The target is an Rha family transcriptional regulator from Enterobacteriaceae.

Target sequence: MKKLIKLVNGVPVVSTEVIATEFGRRHDNVMQNIRSLISSGHLGALDFKDSSYTSKQNKEIACYELTERGFLIAMPFIGGDRG

Starting nanobody binder, numbered sequentially rather than by an antibody scheme: DVQLVESGGGLVQAGGSLGLSCAASGTISGLYAMGWYRQAPGKQREMVATSINDGSTLYADSAKGRFTISRDNAKNTVYLQMNSLKPEDTAVYYCNYLARIRSFELKQYWGQGTQVTVSS

Predicted structure:
């Protein structure tokens, strides 16, 4: 969604929090998938960036921001739990 | 709509080779990536190889040096050449196509899966 995409240094990205909401998954499960893809080398340094967001309880929560390439690599592993 | 047809699976002895093919019926607009994934019994699905529209390819560490992904964009077909096969390569292999509708909006297609069995 355009309103959920932000620019970081001119590069469009989407956060793992937004991804979790769109796919109906827990954010910590999405984070686990992304960390696994990073450790296996499937996501490279140009595909993601460490970030954070503020929770409803005013706490800073770690997340990732994915480029479109990063999202493309991650998508086959994130979907399907609502099927 | 798009349907994917996988072929080339089967039974092969360790050390052997197989070539997999996946053809898309219809025109895939905005094609962004074609990939091969596999799932063995009791295991999670894993990426084997992916060909991305920026010209890059990704391989799982277990596939590097043994498997080669290639694509024929004119035929909307992706291939996986698998050499030096090991019993650990036994799995159902699925092709995956990702088409870009717009920024961060992808349409995903999966094949039905083809069984690859490598006997020792």
């Amino acid at each position: 969604m355009k309103k959920l995409i932000k620019l970081v240094n001119g590069v469009p990205v989407v956060s793992t929090e937004v991804i979790a909401t769109e796919f109906g998954r827990r954010h910590d499960n999405v984070m686990q998938n992304i960390r696994s893809l990073i450790s296996s080398g499937h996501l490279g340094a140009l595909d993601f960036k460490d970030s954070s967001y503020t929770s409803k309880q005013n706490k800073e929560i770690a997340c990732y921001e994915l480029t479109e390439r990063g999202f493309l690599i991650a998508m086959p592993f994130i979907g399907g739990d609502r099927g | 709509d798009v349907q994917l047809v996988e072929s080339g699976g089967g039974l092969v002895q360790a050390g052997g080779s197989l070539g997999l093919s996946c053809a898309a019926s219809g025109t895939i607009s905005g094609l962004y990536a074609m990939g091969w994934y596999r799932q063995a019994p009791g295991k999670q699905r894993e990426m084997v190889a992916t060909s991305i529209n920026d010209g890059s390819t990704l391989y799982a560490d277990s596939a590097k040096g043994r498997f080669t992904i290639s694509r024929d964009n004119a035929k909307n077909t992706v291939y996986l050449q698998m050499n030096s096969l090991k019993p650990e390569d036994t799995a159902v292999y699925y092709c995956n196509y990702l088409a870009r509708i717009r920024s961060f909006e992808l349409k995903q297609y999966w094949g039905q899966g083809t069984q690859v069995t490598v006997s020792s």

Every structure and outcome described here comes from a computer prediction, and none has been measured.

Problem: The starting binder is the current lead. How does a candidate fare with p.Tyr32Trp in CDR1, p.Asp54Tyr in CDR2 and p.Phe104Met in CDR3?

Solution: Predicted binding is greatly reduced, and the lead stays. In the lead, Tyr32 rests on target Leu72, and Asp54 forms a salt bridge with target Arg69. Phe104 nestles among target Ile5, Pro12, Val13, Val14, Thr67, Glu68 and Phe71, with a backbone hydrogen bond to Glu68. The candidate has no reliable pose, but losing both a charge pair and a well-surrounded ring is plausibly costly.

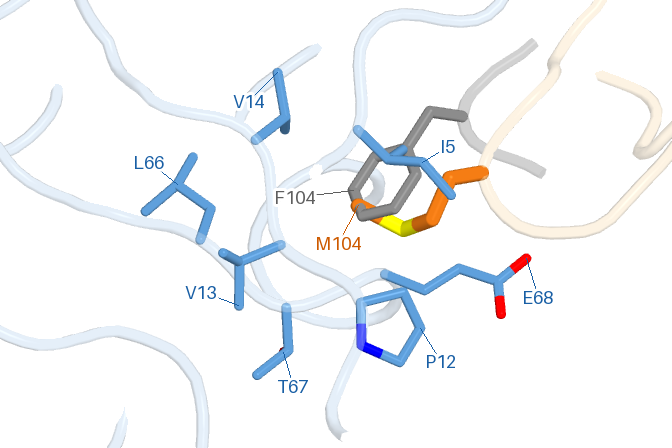
Binder p.Phe104Met near target Ile5, Pro12, Val14 and Glu68, with the old side chain gray, the new one orange and target residues blue. Throughout, dashed lines are the polar contacts of just the one model drawn; the text follows the consensus of the predictions, so the two can differ.

Problem: What follows from p.Ile52Glu in CDR2 together with p.Gln108Val in CDR3?

Solution: This candidate is less likely to bind, by the model, and is set aside. The lead's Ile52 lies against target Ile73, while Gln108 only grazes target Met75 and Pro76. The new pose is uncertain, though a carboxylate would be a poor partner for a nonpolar isoleucine.

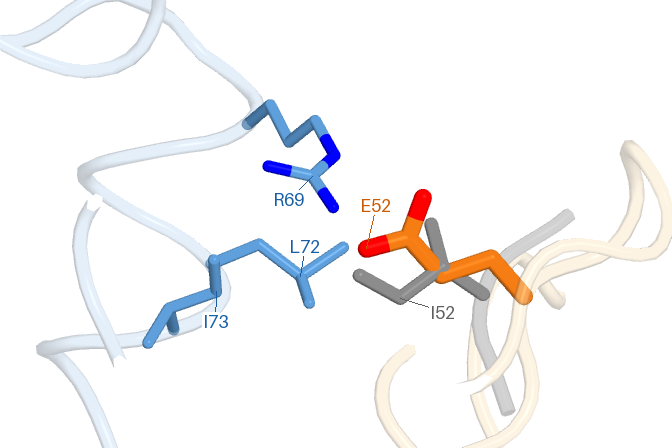
Binder p.Ile52Glu laid onto the earlier pose, beside target Arg69, Leu72 and Ile73.

Problem: A candidate combines p.Leu58Ala in CDR2 with p.Phe104Ile. What is the effect?

Solution: Predicted affinity is much lower, so neither replacement is kept. Alanine shortens a side chain that reached target Ile73, and isoleucine substitutes a smaller, branched group for the ring among target Ile5, Pro12 and Phe71. Both could leave gaps, but the model cannot place this candidate with confidence.

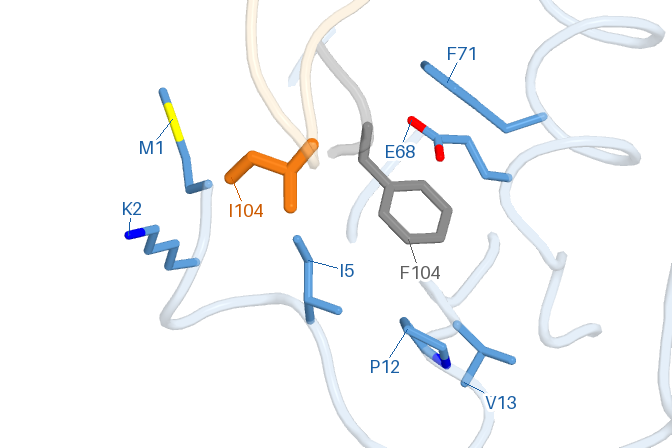
Binder p.Phe104Ile laid onto the earlier pose, near target Ile5, Pro12, Val13 and Phe71.

Problem: How does the lead respond to p.Asp54Phe and p.Tyr59Phe in CDR2, plus p.Leu98Gly in CDR3?

Solution: The result is expected to be a far weaker binder and is dropped. No dependable pose emerges. Phenylalanine cannot reproduce Asp54's salt bridge to target Arg69, and glycine removes the side chain covering target Leu72 and Pro76. Tyr59 only brushes target His42 in the lead, so the other two replacements are likelier causes.

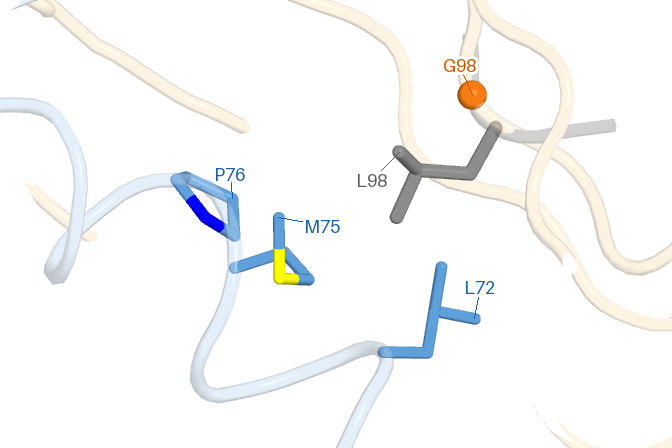
Binder p.Leu98Gly beside target Leu72, Met75 and Pro76.

Problem: What happens with p.Ile52Leu alongside p.Arg100Leu in CDR3?

Solution: Predicted binding is essentially unchanged, and the starting binder remains the lead. Leu52 reaches target Arg69 and Leu72 as well as the original Ile73. Leu100 gives up arginine's salt bridge to target Glu68 but still lies against that residue and adds target Phe71. Meanwhile, framework Tyr37 and Met47 lose target Pro76 and His42, respectively. Gains and losses may roughly cancel.

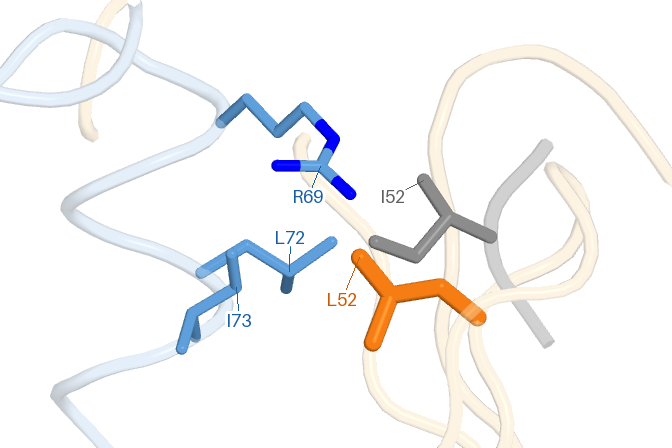
Binder p.Ile52Leu next to target Arg69, Leu72 and Ile73.

Problem: Consider p.Ala33Leu in CDR1 with p.Leu58Ile and p.Gln108Glu. How does this candidate compare?

Solution: Predicted affinity is higher, and all three replacements enter the new lead. Ala33 hardly reaches target Leu72, whereas Leu33 settles against both Leu72 and Pro76. Position 58 shifts from target Ile73 to His42 and Phe77, and Glu108 makes no lasting contact. Better coverage of this largely nonpolar helical surface may outweigh the same framework losses seen in the previous candidate, though no replacement can be credited alone.

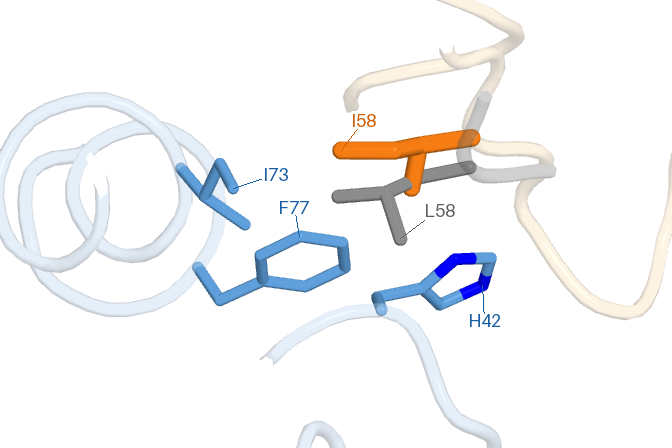
Binder p.Leu58Ile near target His42, Ile73 and Phe77, with the old binder laid onto the new pose.

Problem: What do p.Leu31Thr and p.Leu33Ile in CDR1 do when joined by p.Ser56Asp in CDR2?

Solution: The model finds this candidate much less likely to bind, and the lead holds. In the lead, Leu31 leans on target Arg69, Ser56 hydrogen-bonds to it, and Leu33 covers target Leu72 and Pro76. Threonine and isoleucine branch close to the backbone and may lack leucine's reach. Aspartate might seem a good partner for arginine, but without a trustworthy pose its role is unknown.

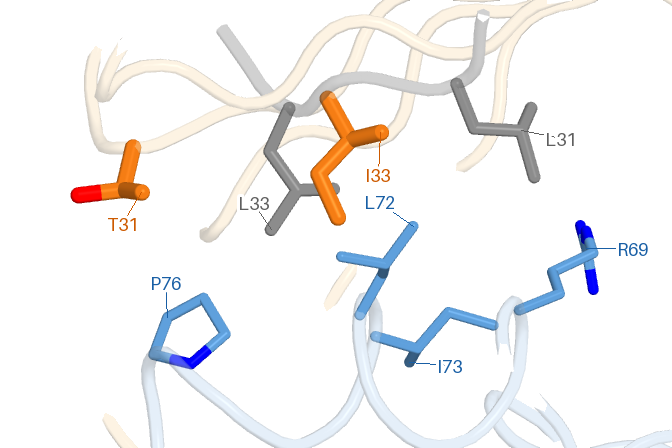
Binder p.Leu33Ile and p.Leu31Thr near target Arg69, Leu72 and Pro76.

Problem: The current lead receives p.Tyr32Ser and p.Arg100Leu. What is the outcome?

Solution: Predicted binding is greatly improved, and this candidate becomes the lead. Position 32 only skims target Leu72, before and after. Leu100 trades the salt bridge for packing against target Glu68, Phe71 and Leu72. Elsewhere, binder Leu98 gains target Met75 and Glu108 pairs with target Arg82, while Leu106 loses target Leu72. Leucine probably suits this nonpolar patch, yet it appeared earlier in a candidate with no net gain, so the accompanying replacements seem to matter.

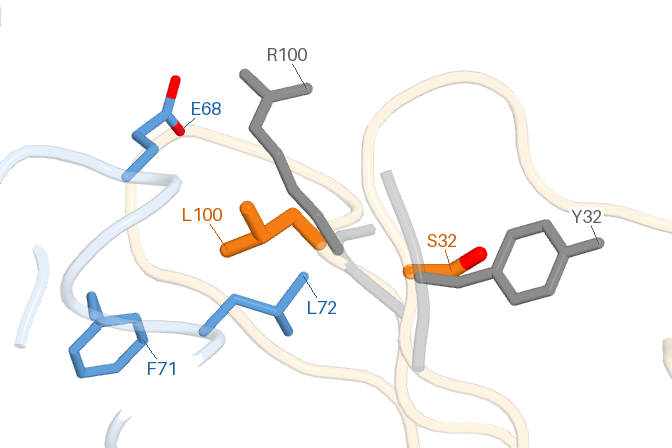
Binder p.Arg100Leu and p.Tyr32Ser beside target Glu68, Phe71 and Leu72.

Problem: How does a candidate carrying p.Leu31Asn, p.Leu33Trp and p.Phe104Glu fare?

Solution: It is expected to be a much weaker binder and goes no further. Its pose is unresolved. Asparagine makes the contact with target Arg69 polar, and tryptophan may crowd target Leu72 and Pro76. Glutamate would bring a negative charge into the ring's mostly nonpolar site, close to the target's own Glu68.

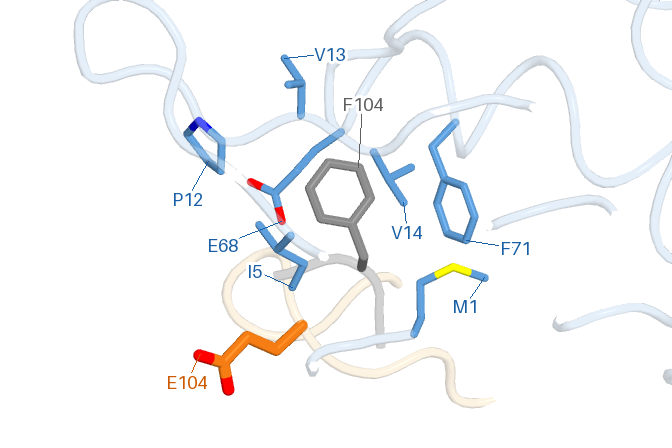
Binder p.Phe104Glu laid onto the earlier pose, among target Ile5, Pro12, Glu68 and Phe71.

Problem: What results from pairing p.Thr57Ser in CDR2 with p.Leu106Phe in CDR3?

Solution: Predicted affinity is lower, and the lead is retained. Ser57 loses threonine's faint touch on target His42. Phe106 keeps target Phe71 but exchanges Met75 for Leu72, while binder Leu100 loses both Phe71 and Leu72. The larger ring may be displacing a useful neighbour, and a new hydrogen bond from binder Ser103 to target Glu68 apparently does not compensate.

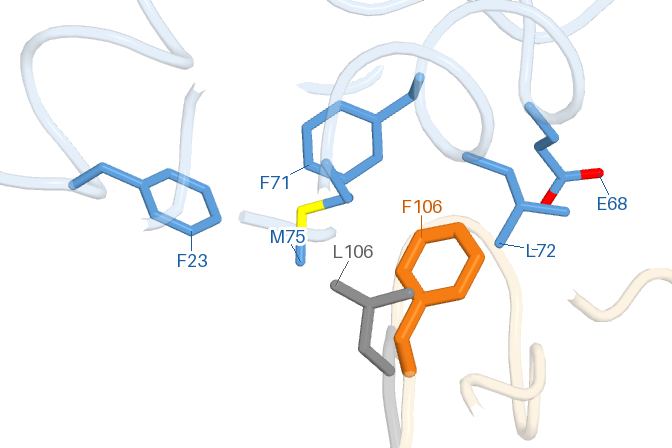
Binder p.Leu106Phe near target Phe71, Leu72 and Met75.

Problem: Take p.Leu33Ala, p.Ile52Leu and p.Ser56Arg together. What does the model say?

Solution: Binding is predicted to be sharply reduced, so the candidate is discarded. Ala33 keeps target Leu72 but lets go of Pro76, which framework Tyr37 and Met47 now touch. Leu52 adds target Leu72 to Ile73. Arg56 reaches target Ile73 and forms a salt bridge with target Asp47, but it replaces a hydrogen bond to target Arg69 with a nearby like charge. That repulsion and the smaller residue at 33 are plausible causes.

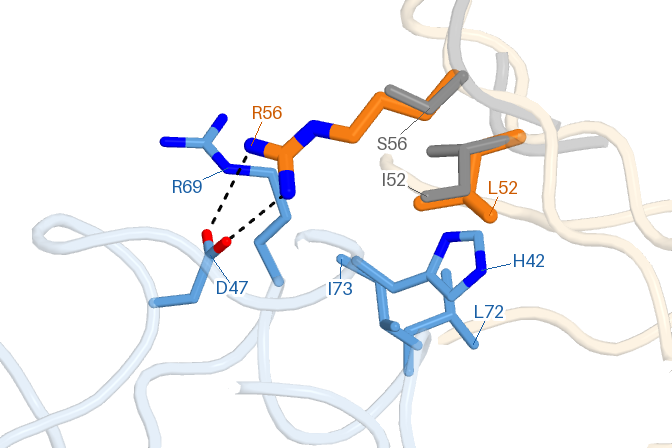
Binder p.Ser56Arg and p.Ile52Leu near target Asp47, Arg69 and Ile73.

Problem: What is the effect of p.Asp54Ser, p.Ile58Phe and p.Phe104Leu?

Solution: Predicted affinity falls steeply, and the lead stands. Ser54 offers target Arg69 a hydrogen bond in place of a salt bridge. Phe58 keeps target His42 but swaps Phe77 for Ile73. Leu104 holds only target Ile5, losing the ring's other partners and the backbone hydrogen bond to target Glu68. This looks like the main damage, despite new contacts such as a hydrogen bond from framework Tyr37 to target Arg82.

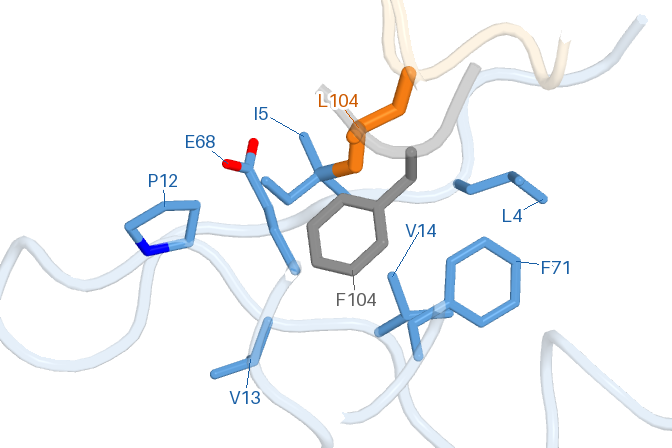
Binder p.Phe104Leu near target Ile5, Pro12, Val14 and Phe71.

Problem: Two leucines become aromatic through p.Leu33Phe and p.Leu100Phe. How does the candidate compare?

Solution: By the model, it is far less likely to bind, and both leucines stay. Phe33 still meets target Leu72 and Pro76, and Phe100 still meets target Glu68, Phe71 and Leu72. The contacts therefore do not explain the result, although rigid rings may fit these sites less comfortably.

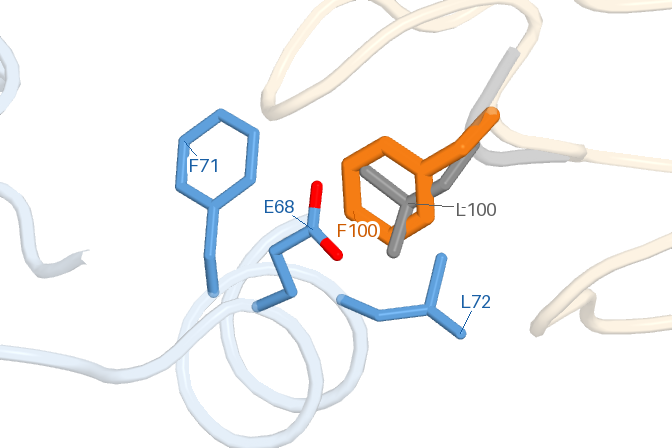
Binder p.Leu100Phe beside target Glu68, Phe71 and Leu72.

Problem: What comes of p.Leu33Lys combined with p.Glu108Tyr?

Solution: A much weaker binder is expected, and neither replacement is adopted. Lys33 stays against target Leu72 and hydrogen-bonds to its backbone, but loses Pro76. Tyr108 trades the salt bridge with target Arg82 for packing and a hydrogen bond to its backbone. Binder Ile58 also loses target Phe77, and Leu98 loses target Met75. The new hydrogen bonds seem poor payment for the lost packing and charge pair.

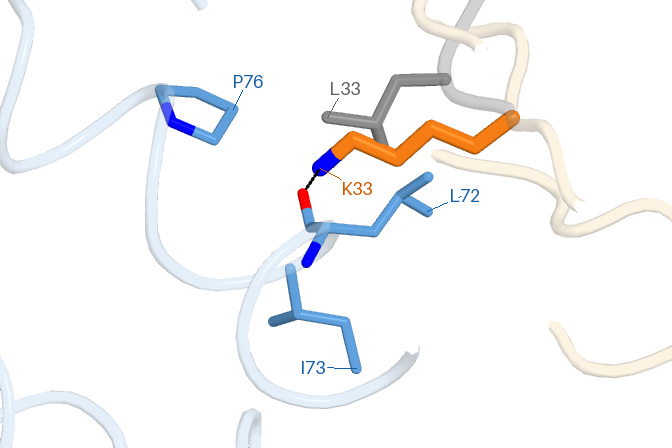
Binder p.Leu33Lys near target Leu72, Ile73 and Pro76.

Problem: A candidate joins p.Ile52Leu to p.Ser103Leu in CDR3. How does it fare?

Solution: Predicted binding is improved, and both replacements pass into the new lead. Leu52 extends from target Ile73 to Arg69 and Leu72. Where Ser103 just brushes target Ile5, Pro12 and Glu68, Leu103 rests firmly on them, plausibly burying more nonpolar surface beside binder Phe104. Leu52 has also appeared in candidates that did not advance, which hints at a role for Leu103 without isolating it.

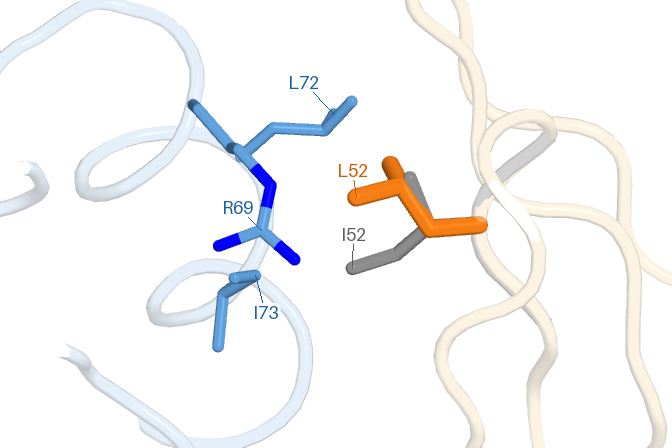
Binder p.Ile52Leu alongside target Arg69, Leu72 and Ile73.

Problem: What happens when the current lead takes p.Leu31Tyr, p.Leu33Val and p.Leu52Lys?

Solution: Predicted affinity is far lower, leaving the lead in place. The model settles on no clear pose. Lysine would put a positive charge where Leu52 meets target Arg69, Leu72 and Ile73. Valine may be too short to span target Leu72 and Pro76, and tyrosine adds bulk beside target Arg69.

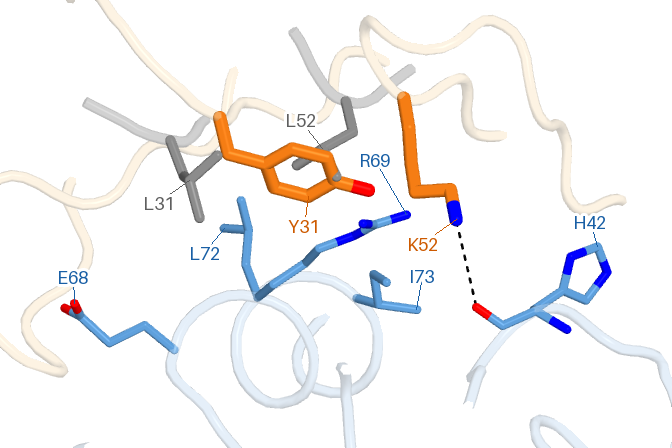
Binder p.Leu52Lys and p.Leu31Tyr near target Arg69, Leu72 and Ile73.

Problem: How do p.Leu33Arg, p.Leu52Arg and p.Ile58Arg affect the design?

Solution: They make it much less likely to bind, by the model, and are not kept. The lead's side chains here cover target Leu72, Ile73, Pro76 and Phe77, along with His42 and Arg69. No convincing pose is found, but arginines would be costly to bury on this surface and could repel target Arg69.

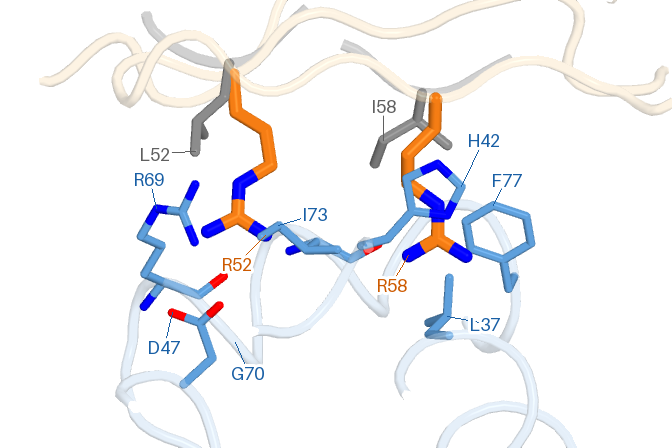
Binder p.Leu52Arg and p.Ile58Arg laid onto the earlier pose, near target His42, Arg69, Ile73 and Phe77.

Problem: What is predicted for p.Ser32Pro with p.Leu52Val and p.Phe104Leu?

Solution: Predicted binding drops heavily, and the lead is unchanged. Pro32 loses serine's light touch on target Leu72, Val52 scarcely reaches target Ile73, and binder Leu31 leaves target Arg69. Leu104 keeps target Ile5, Val14 and Phe71 and finds Leu4 and Glu22, but loses the ring's other partners and the hydrogen bond to Glu68. Binder Leu103 picks up target Val13, Val14 and Phe71, suggesting that the loop shifts into a less favorable fit.

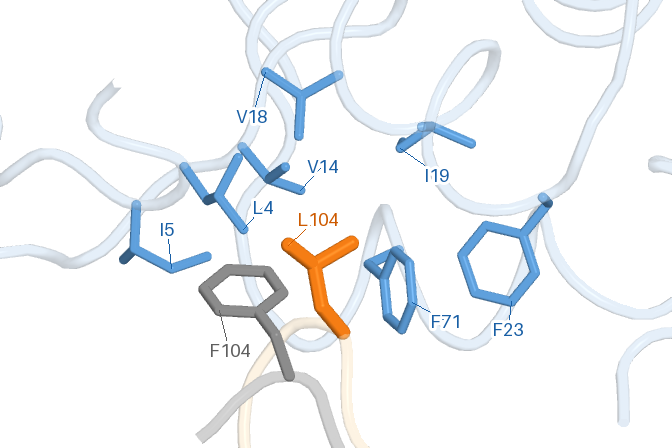
Binder p.Phe104Leu near target Leu4, Ile5, Val14 and Phe71.

Problem: How does a candidate with p.Ser32Tyr, p.Leu100Arg and, in CDR3, p.Glu105Trp compare?

Solution: It is expected to be a far weaker binder and is set aside. Tyr32, like serine, only grazes target Leu72, and position 105 moves from a faint contact with target Lys2 to one with Gly83. Arg100 regains its salt bridge to target Glu68 but gives up Phe71 and Leu72, although binder Leu106 recovers Leu72. Reversing the earlier pair at 32 and 100 probably costs their benefit, though tryptophan may contribute.

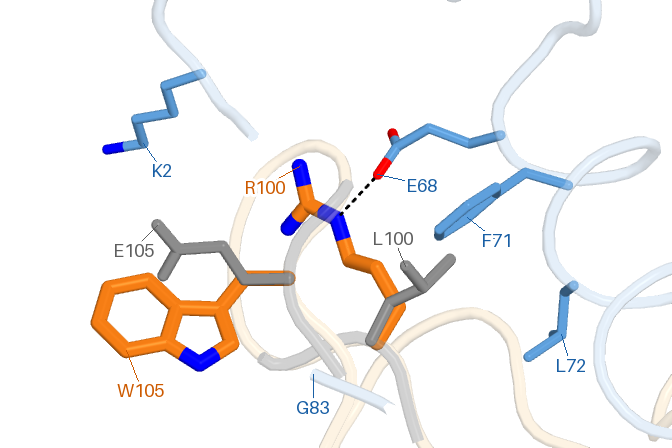
Binder p.Leu100Arg and p.Glu105Trp near target Lys2, Glu68, Phe71, Leu72 and Gly83.

The current lead is therefore the best design overall, with a confidently modelled interface and much higher predicted affinity than the start. It carries p.Tyr32Ser, p.Ala33Leu, p.Ile52Leu, p.Leu58Ile, p.Arg100Leu, p.Ser103Leu and p.Gln108Glu.

Final sequence: DVQLVESGGGLVQAGGSLGLSCAASGTISGLSLMGWYRQAPGKQREMVATSLNDGSTIYADSAKGRFTISRDNAKNTVYLQMNSLKPEDTAVYYCNYLALIRLFELKEYWGQGTQVTVSS

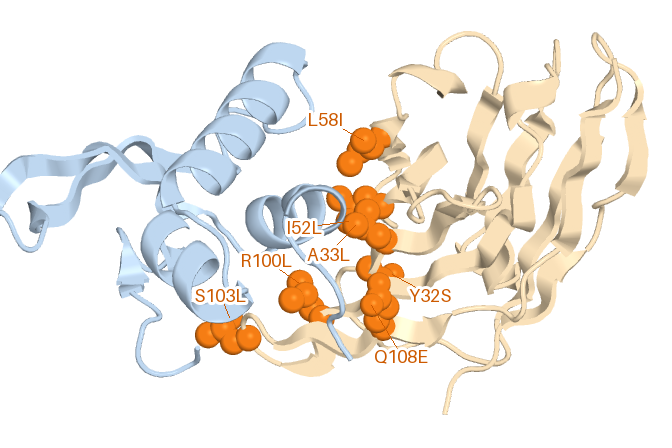
The whole final complex, with the target pale blue, the binder pale orange and side chains that differ from the start as orange spheres.

The predictions favor a binder that covers the target's helical surface from Glu68 to Phe77 with medium-sized aliphatic side chains. Leucine suits binder position 33 over target Leu72 and Pro76, position 52 over Arg69, Leu72 and Ile73, and positions 98, 100 and 106 around Phe71, Leu72 and Met75. Binder Ile58 and Met47 extend this cover to target Phe77. The favored aromatic is binder Phe104, set among target Ile5, Pro12, Val13, Val14 and Phe71 with Leu103 beside it; every candidate that replaces it is predicted to bind far more weakly.

Around target Arg69, the predictions favor binder Asp54 for a salt bridge, Ser56 for a hydrogen bond and Leu31 for packing. Serine serves at 32, while Glu108 has no steady contact in the final model. Because replacements always come in groups, these preferences are inferences. The predictions argue against charges on the nonpolar surface, positive residues near target Arg69, rings at binder positions 33, 100 and 106, and shrinking side chains that already fit closely.